# Side-chain changes in a minibinder against a RES domain-containing protein

The target is a RES domain-containing protein from Alphaproteobacteria.

Target sequence: MGSSGRVHDRAILDALEAADVVSFSQTVWRITRSGRDPIRGSAADGRWSPGGTVEVLYTSSLEREGALAEIGFRLSLEPVWPSRIAHEIHEIGVQAQRTLHLADMASLGPLGIDVSRYTSFDYTATQAVAAAAHFLEFDGLIVPSARHQSQNLVIFMDRDAAGTLDVRASEAVDWNAWRQGRIV

Starting binder sequence: SEFTKEFISQNKDAARKEGAGMNKREKRKMIRKYLDAFLKKQGIDDVTLQEMIDAINETYAVITQ

Predicted complex (target, then binder):
Amino acid sequence: MGSSGRVHDRAILDALEAADVVSFSQTVWRITRSGRDPIRGSAADGRWSPGGTVEVLYTSSLEREGALAEIGFRLSLEPVWPSRIAHEIHEIGVQAQRTLHLADMASLGPLGIDVSRYTSFDYTATQAVAAAAHFLEFDGLIVPSARHQSQNLVIFMDRDAAGTLDVRASEAVDWNAWRQGRIV
Amino acid sequence: SEFTKEFISQNKDAARKEGAGMNKREKRKMIRKYLDAFLKKQGIDDVTLQEMIDAINETYAVITQ
């Protein structure tokens, strides 16, 4: 009757050992509130948190529009658009030697992730994968965005890749212009 | 976990000898192989991912002291 996740739990380690591992050396885009440190990690239990006290740099999109779409979606959930909150979008250089490439939705099912529920707030399966990836000493993951047809980079902040993060540019986000481009 | 103490007691000397000269990743892979064999021998099949991770990390700490 229920899931027999115990076999899947142990198999995750084997699956990740066999997975595509890439050396990632390129630019990502991340949005913060103005004045915040753009490369500060968080130990919050996000979708790809390995758990414990491990800090993660979330929502670093491989595409500029992907970053805007993820934050714009979150802001659109408020009853009133929070026009008094200013944001910046940052262009960040990253070098991550051992990065799991999990950006194909079809590859997530064998890892125990229910793709039909990927946009939900039930993170149990993705957090199990993140815990295994962190244990195997990967620098991070390249994963699908839940909100846009793009990919995110997730960095474990206790790995060497964290020291390579290089903020190259920052600019204010014009949410009015962005929203006008998406109004139908 | 209750199996972890028994596993370490039975396997630490062999694992320490085999692991000499291995880096951290190689050692943990080797420990995983020992642990899988131990669990199979004992008929234990209900170990969670976190229990596996904890057992491997605890064994790693023991053999690298």
């Amino acid at each position: 009757m229920g899931s027999s996740g115990r076999v899947h739990d142990r198999a995750i380690l084997d699956a990740l050992e066999a997975a595509d591992v890439v050396s990632f050396s390129q630019t990502v885009w991340r949005i913060t509130r103005s004045g915040r440190d753009p490369i500060r990690g968080s130990a919050a239990d996000g979708r790809w948190s390995p758990g414990g006290t491990v800090e993660v740099l979330y929502t670093s999109s491989l595409e500029r529009e992907g970053a805007l779409a993820e934050i714009g979606f979150r802001l659109s959930l408020e009853p009133v658009w929070p026009s008094r909150i200013a944001h910046e979008i940052h262009e960040i250089g990253v070098q991550a030697q051992r990065t799991l490439h999990l950006a194909d939705m079809a590859s997530l099912g064998p890892l125990g992730i229910d793709v039909s529920r990927y946009t939900s707030f039930d993170y149990t399966a993705t957090q199990a994968v993140a815990a295994a990836a962190h244990f195997l000493e990967f620098d991070g993951l390249i994963v699908p965005s839940a909100r846009h047809q793009s990919q995110n980079l997730v960095i474990f902040m206790d790995r060497d890749a964290a020291g390579t993060l290089d903020v190259r540019a920052s600019e204010a986000v014009d949410w009015n212009a962005w929203r006008q481009g998406r109004i139908v | 976990s209750e199996f972890t103490k028994e596993f370490i007691s039975q396997n630490k000397d062999a694992a320490r000898k085999e692991g000499a000269g291995m880096n951290k990743r190689e050692k943990r892979k080797m420990i995983r192989k020992y642990l899988d064999a131990f669990l199979k021998k004992q008929g234990i099949d209900d170990v969670t991912l976190q229990e596996m991770i904890d057992a491997i990390n605890e064994t790693y700490a023991v053999i690298t002291q």

Every structure and binding effect described here is predicted by computation, not measured.

## I53M

Binder I53, in helix 3, rests against target F135. With methionine in its place, predicted affinity is higher, and this candidate becomes the parent, the design on which further changes are made. M53 keeps the F135 contact and also reaches target A131, probably because its longer, flexible chain fits this nonpolar patch better.

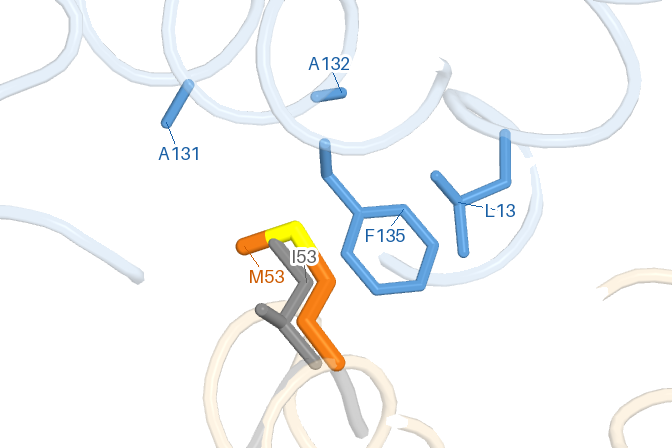
I53M, with the old side chain gray, the new one orange, and target L13, A131, A132 and F135 blue. Throughout, dashed lines are the polar contacts of just the one model drawn; some don't hold up in repeat predictions, and the text doesn't count them.

## L49I and I56F

In helix 3, L49 lies against target D9, L13, A128 and A132, while I56 meets target F135. With isoleucine at 49 and phenylalanine at 56, the candidate is far less likely to bind, by the model. No reliable placement emerges. Branching near the backbone at 49 or extra bulk at 56 could spoil the fit.

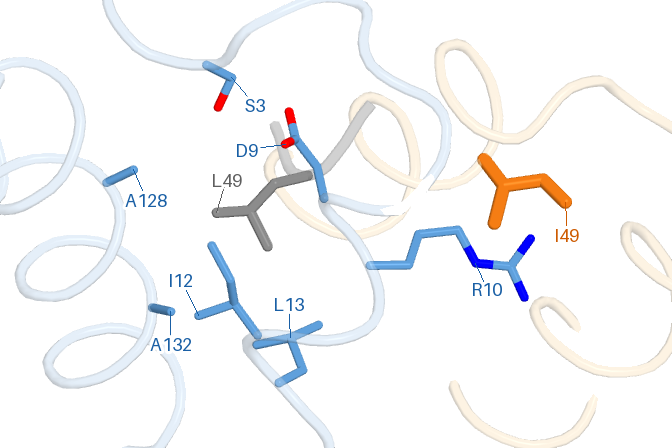
L49I overlaid on the parent's pose, near target D9, L13, A128 and A132.

## R32K and D36H

Both changes fall in helix 2. R32 hydrogen-bonds to the backbone of target R10, touches target L13 and forms a salt bridge with target D14; D36 pairs with the charge of R10. Predicted affinity is much lower, and the binder has no dependable pose. Lysine keeps a positive charge whereas histidine gives up a negative one, making D36H the likelier cause.

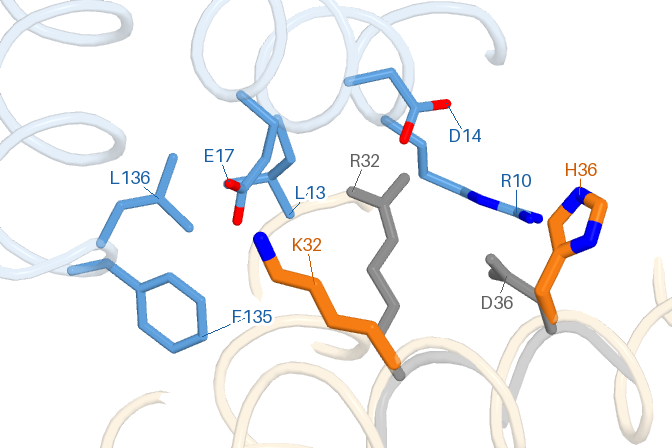
R32K and D36H overlaid on the parent's pose, near target R10, L13 and D14.

## R32K and I44Y

Lysine again replaces R32, the partner of target R10, L13 and D14, while tyrosine replaces loop residue I44, which grazes R10. Predicted affinity is essentially unchanged, and the parent stays. K32 loses the hydrogen bond but keeps the other contacts, and Y44 remains peripheral. Lysine thus seems tolerable, which strengthens the case against D36H.

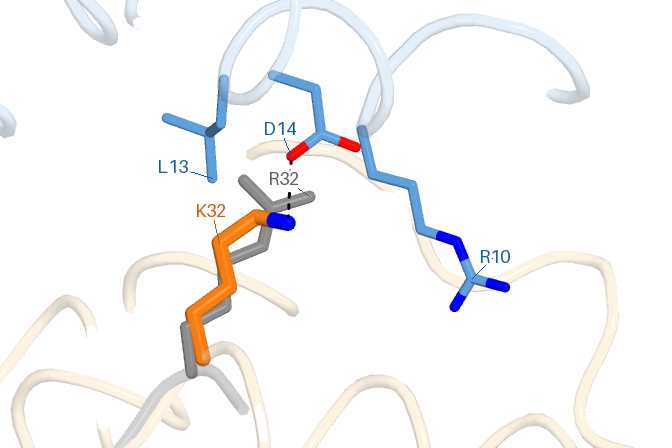
R32K beside target R10, L13 and D14.

## D36Y

Here the only change puts tyrosine in place of D36, the salt-bridge partner of target R10. The model finds binding far less likely and offers no trustworthy complex. As with histidine, the probable cost is the loss of a negative charge facing the arginine.

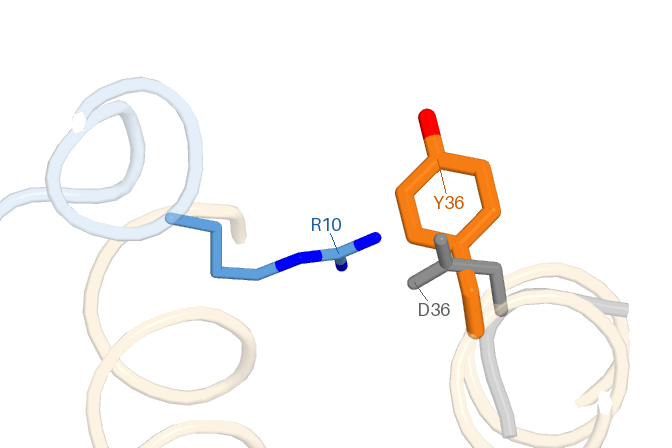
D36Y overlaid on the parent's pose, beside target R10.

## R28K and M52Y

R28, in helix 2, rests on target F135, hydrogen-bonds to its backbone and pairs with target E137. M52, in helix 3, contacts target R10. With lysine at 28 and tyrosine at 52, the modelled interface improves greatly, giving a new parent.

K28 preserves the arginine's interactions and also packs against E137, while Y52 spans target R10 and L13. Binder R25 now touches E137, and binder R32 gains a salt bridge to target E17 but loses its backbone hydrogen bond; binder L49 leaves target A128. Broader packing and better charge pairing may both help, though neither change is tested alone.

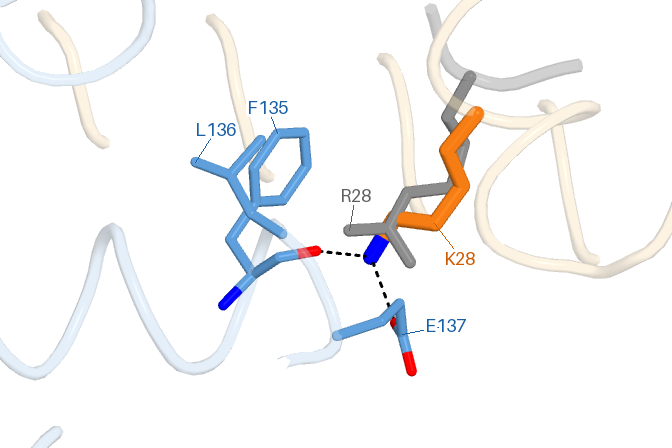
R28K beside target F135, L136 and E137.

## Y52F and M53I

This candidate removes the hydroxyl from Y52, which contacts target R10 and L13, and restores isoleucine at M53, which contacts target A131 and F135. Predicted affinity is lower. F52 retains its partners but I53 loses A131, pointing to the shorter reach at 53.

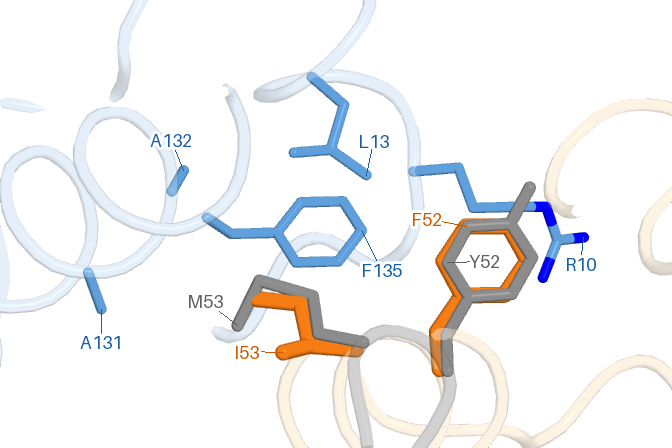
Y52F and M53I with target R10, L13, A131 and F135.

## R25D and M53Y

R25, in helix 2, touches target E137 and the like-charged target R98, while M53 covers target A131 and F135. When they become aspartate and tyrosine, the modelled interface deteriorates. The binder adopts a different pose, with D25 lacking a lasting partner and Y53 against target M1. Reversing the charge looks attractive, but tyrosine may not fit the original patch; the effects cannot be separated.

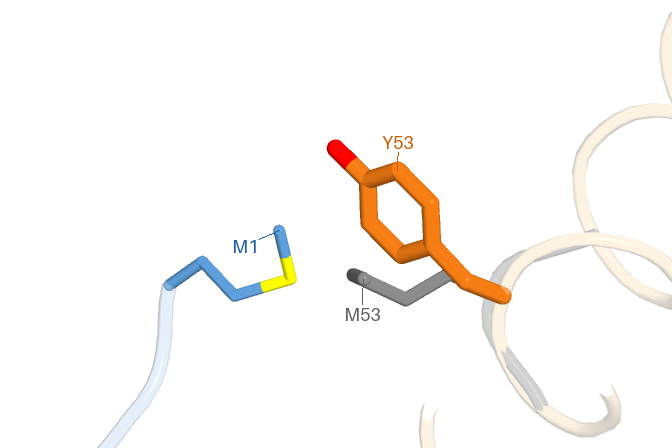
M53Y beside target M1, with the parent overlaid on the new pose.

## Y52F

Now phenylalanine alone replaces Y52, the ring against target R10 and L13. Predicted affinity holds about level, so the parent keeps tyrosine. F52 makes the same contacts, and binder L49 gains target I12. The hydroxyl appears dispensable, implicating M53I in the earlier pair.

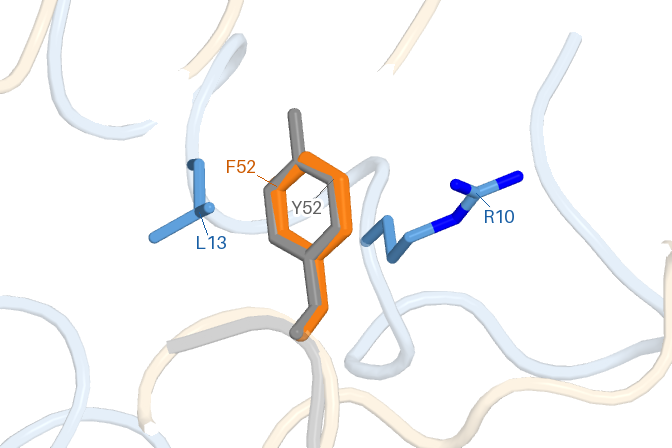
Y52F beside target R10 and L13.

## R32L and M53L

In the parent, R32 bridges to target D14 and E17 and touches target L13 and F135; M53 meets target A131 and F135. Leucine at both positions makes predicted affinity much lower. The pose shifts, and L32 only brushes target R10 and L13. L53 keeps methionine's partners and adds L13, while binder L49 trades L13 for target A128. The lost salt bridges are the likeliest explanation.

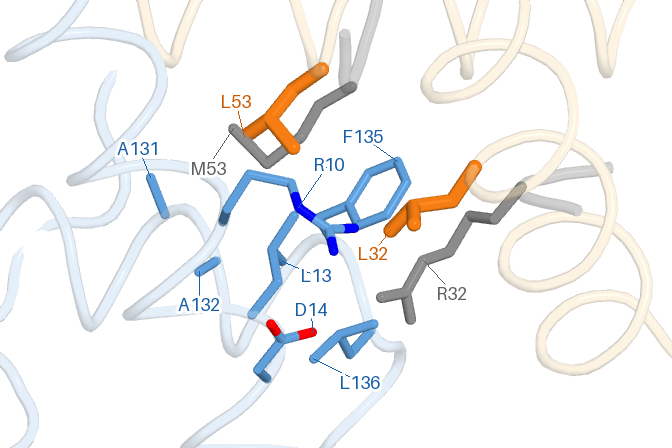
R32L and M53L with target R10, L13, D14, A131 and F135.

## M53F

Phenylalanine replaces M53 over target A131 and F135. By the model, this candidate is less likely to bind. F53 keeps both partners and adds target L13 and A132, so contacts alone do not explain the result. A rigid ring may fit less comfortably than a flexible chain.

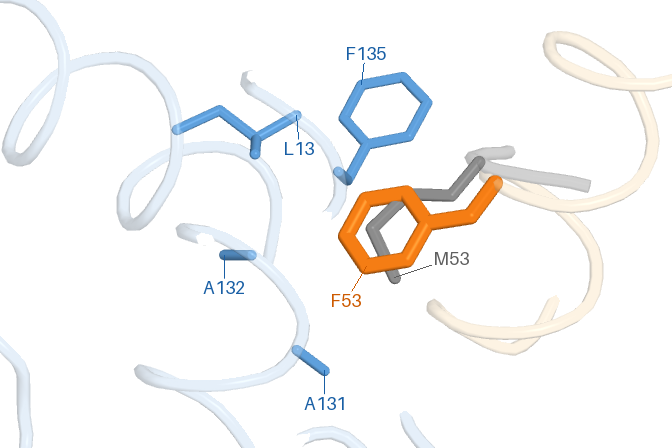
M53F among target L13, A131, A132 and F135.

## R25K and R32V

R25, beside target R98 and E137, becomes lysine, and R32, paired with target D14 and E17, becomes valine. Predicted affinity falls sharply, with no convincing bound arrangement. Position 25 keeps its charge, so suspicion rests on valine, which cannot form the salt bridges.

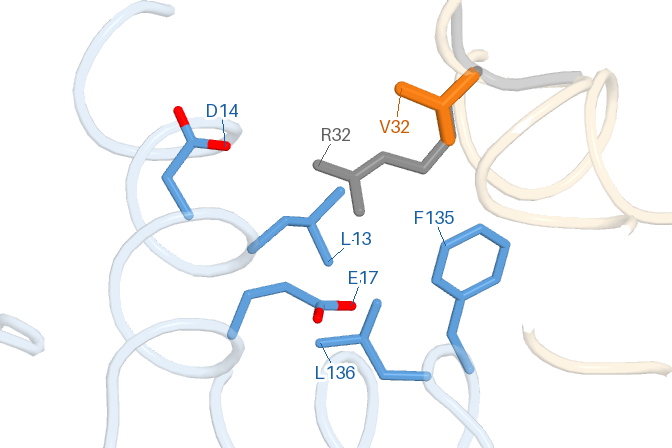
R32V overlaid on the parent's pose, near target L13, D14, E17 and F135.

## R16K and V47I

R16, in helix 1, has no persistent target contact, and loop residue V47 only skims target R6 and R10. With lysine and isoleucine there, the modelled interface is about as good, and neither change is kept. K16 remains unengaged and I47 grazes target G5 and R6, probably too lightly to matter.

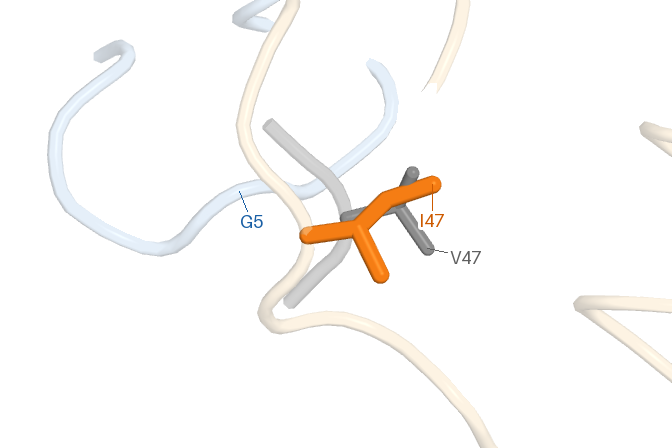
V47I beside target G5.

## D45S and I56V

Serine replaces D45, a loop residue without a regular target partner, and valine replaces I56, which rests on target F135. Predicted affinity is higher, and the candidate becomes the parent. S45 lightly touches target R6 and V7, V56 retains F135, and binder L49 gains target I12. Smaller side chains may let the binder settle better, but neither change can be credited alone.

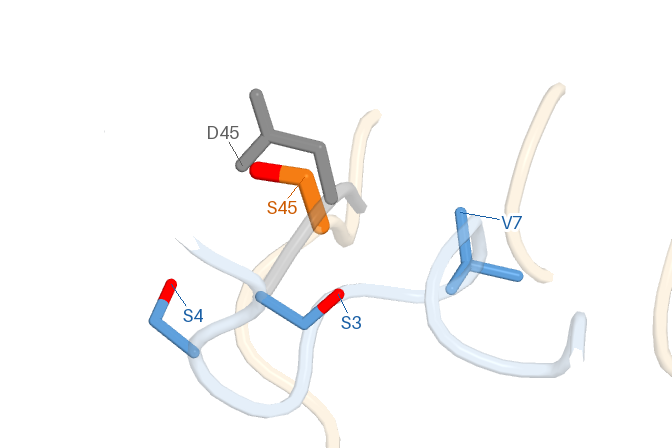
D45S near target S3, S4 and V7.

## R16K and V47I on the new parent

R16 still lacks a stable partner, and V47 now brushes target R6 and V7. Repeating the two changes leaves predicted affinity much the same, and the parent stands. The contacts are unaltered, as suits conservative changes away from the main interface.

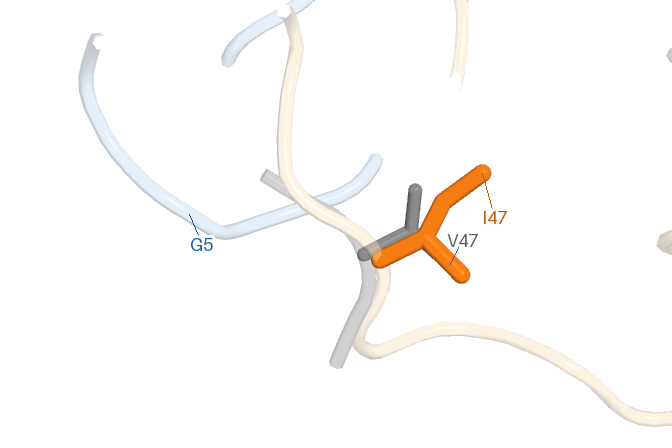
V47I near target G5.

## R25Q and M53W

Glutamine replaces R25, next to target R98 and E137, and tryptophan replaces M53, on target A131 and F135. Binding becomes far less likely in the model, which cannot place the binder with confidence. Tryptophan may be too bulky, consistent with the other rings tried at 53, although R25Q could contribute.

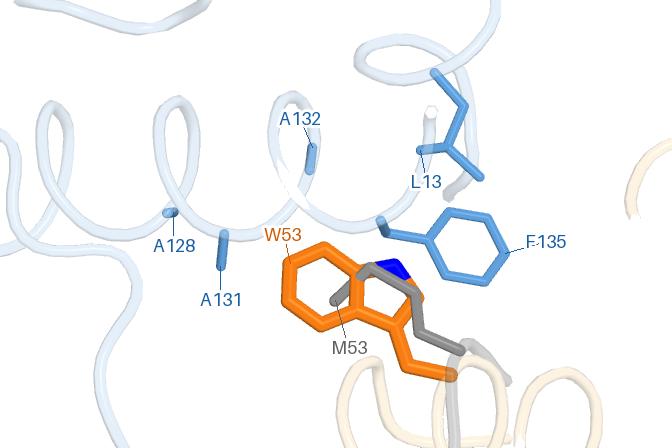
M53W overlaid on the parent's pose, among target L13, A128, A131, A132 and F135.

## V47I and M53I

Isoleucine replaces both V47, at the edge of target R6 and V7, and M53, against target A131 and F135. The modelled interface deteriorates. I47 reaches target H8, but I53 loses A131 and binder L49 loses target I12. Since V47I has seemed neutral, the loss of methionine is the probable cause.

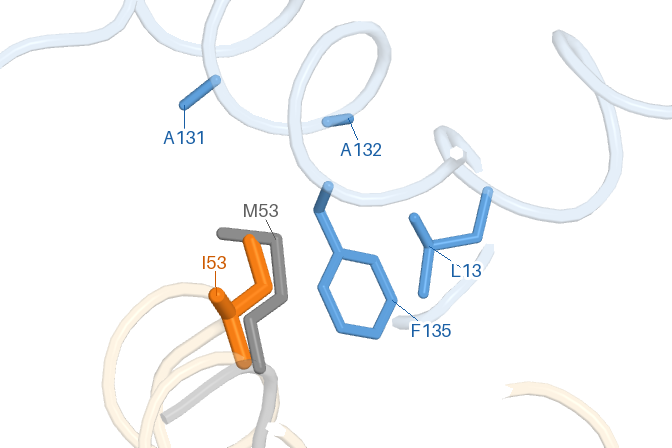
M53I among target L13, A131, A132 and F135.

## R28K, D45S, M52Y, I53M and I56V together

The best design carries these five changes. Its interface is modelled with confidence, and its predicted affinity is much higher than that of the starting binder.

Final binder sequence: SEFTKEFISQNKDAARKEGAGMNKREKKKMIRKYLDAFLKKQGISDVTLQEYMDAVNETYAVITQ

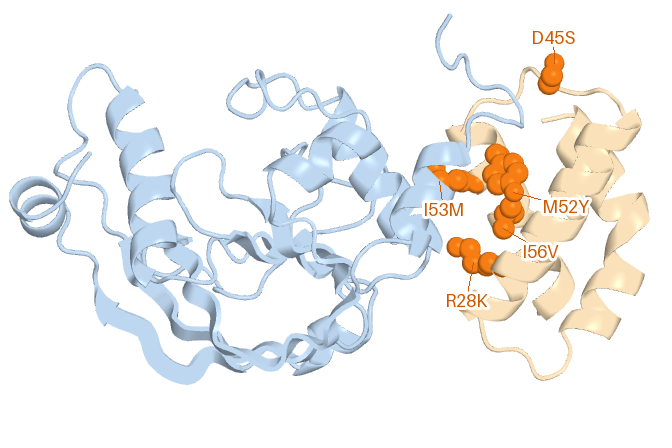
The final complex, with the target pale blue, the binder pale orange and the changed side chains as orange spheres.

The predictions favor a binder whose helix 2 matches the target's charges. Binder K24 and K28 pair with target E137, and an acidic residue at binder position 36 faces target R10. Position 32 calls for a long, positive side chain: arginine reaches target D14 and E17, and lysine appears tolerated in an earlier parent.

Helix 3 supplies the nonpolar packing. The favored set is leucine at 49 against target I12 and L13, tyrosine or phenylalanine at 52 against L13, and methionine at 53 across target A131 and F135, with binder V56 and N57 also on F135. The changes tried at binder positions 16, 44 and 47 seem to matter little.

The predictions argue against removing the charge at 32 or 36, and against isoleucine or aromatic rings at 53. They also disfavor L49I combined with I56F. Binder R25 sits near a like charge, but it is only ever changed alongside another residue, and none of those candidates supports replacing it.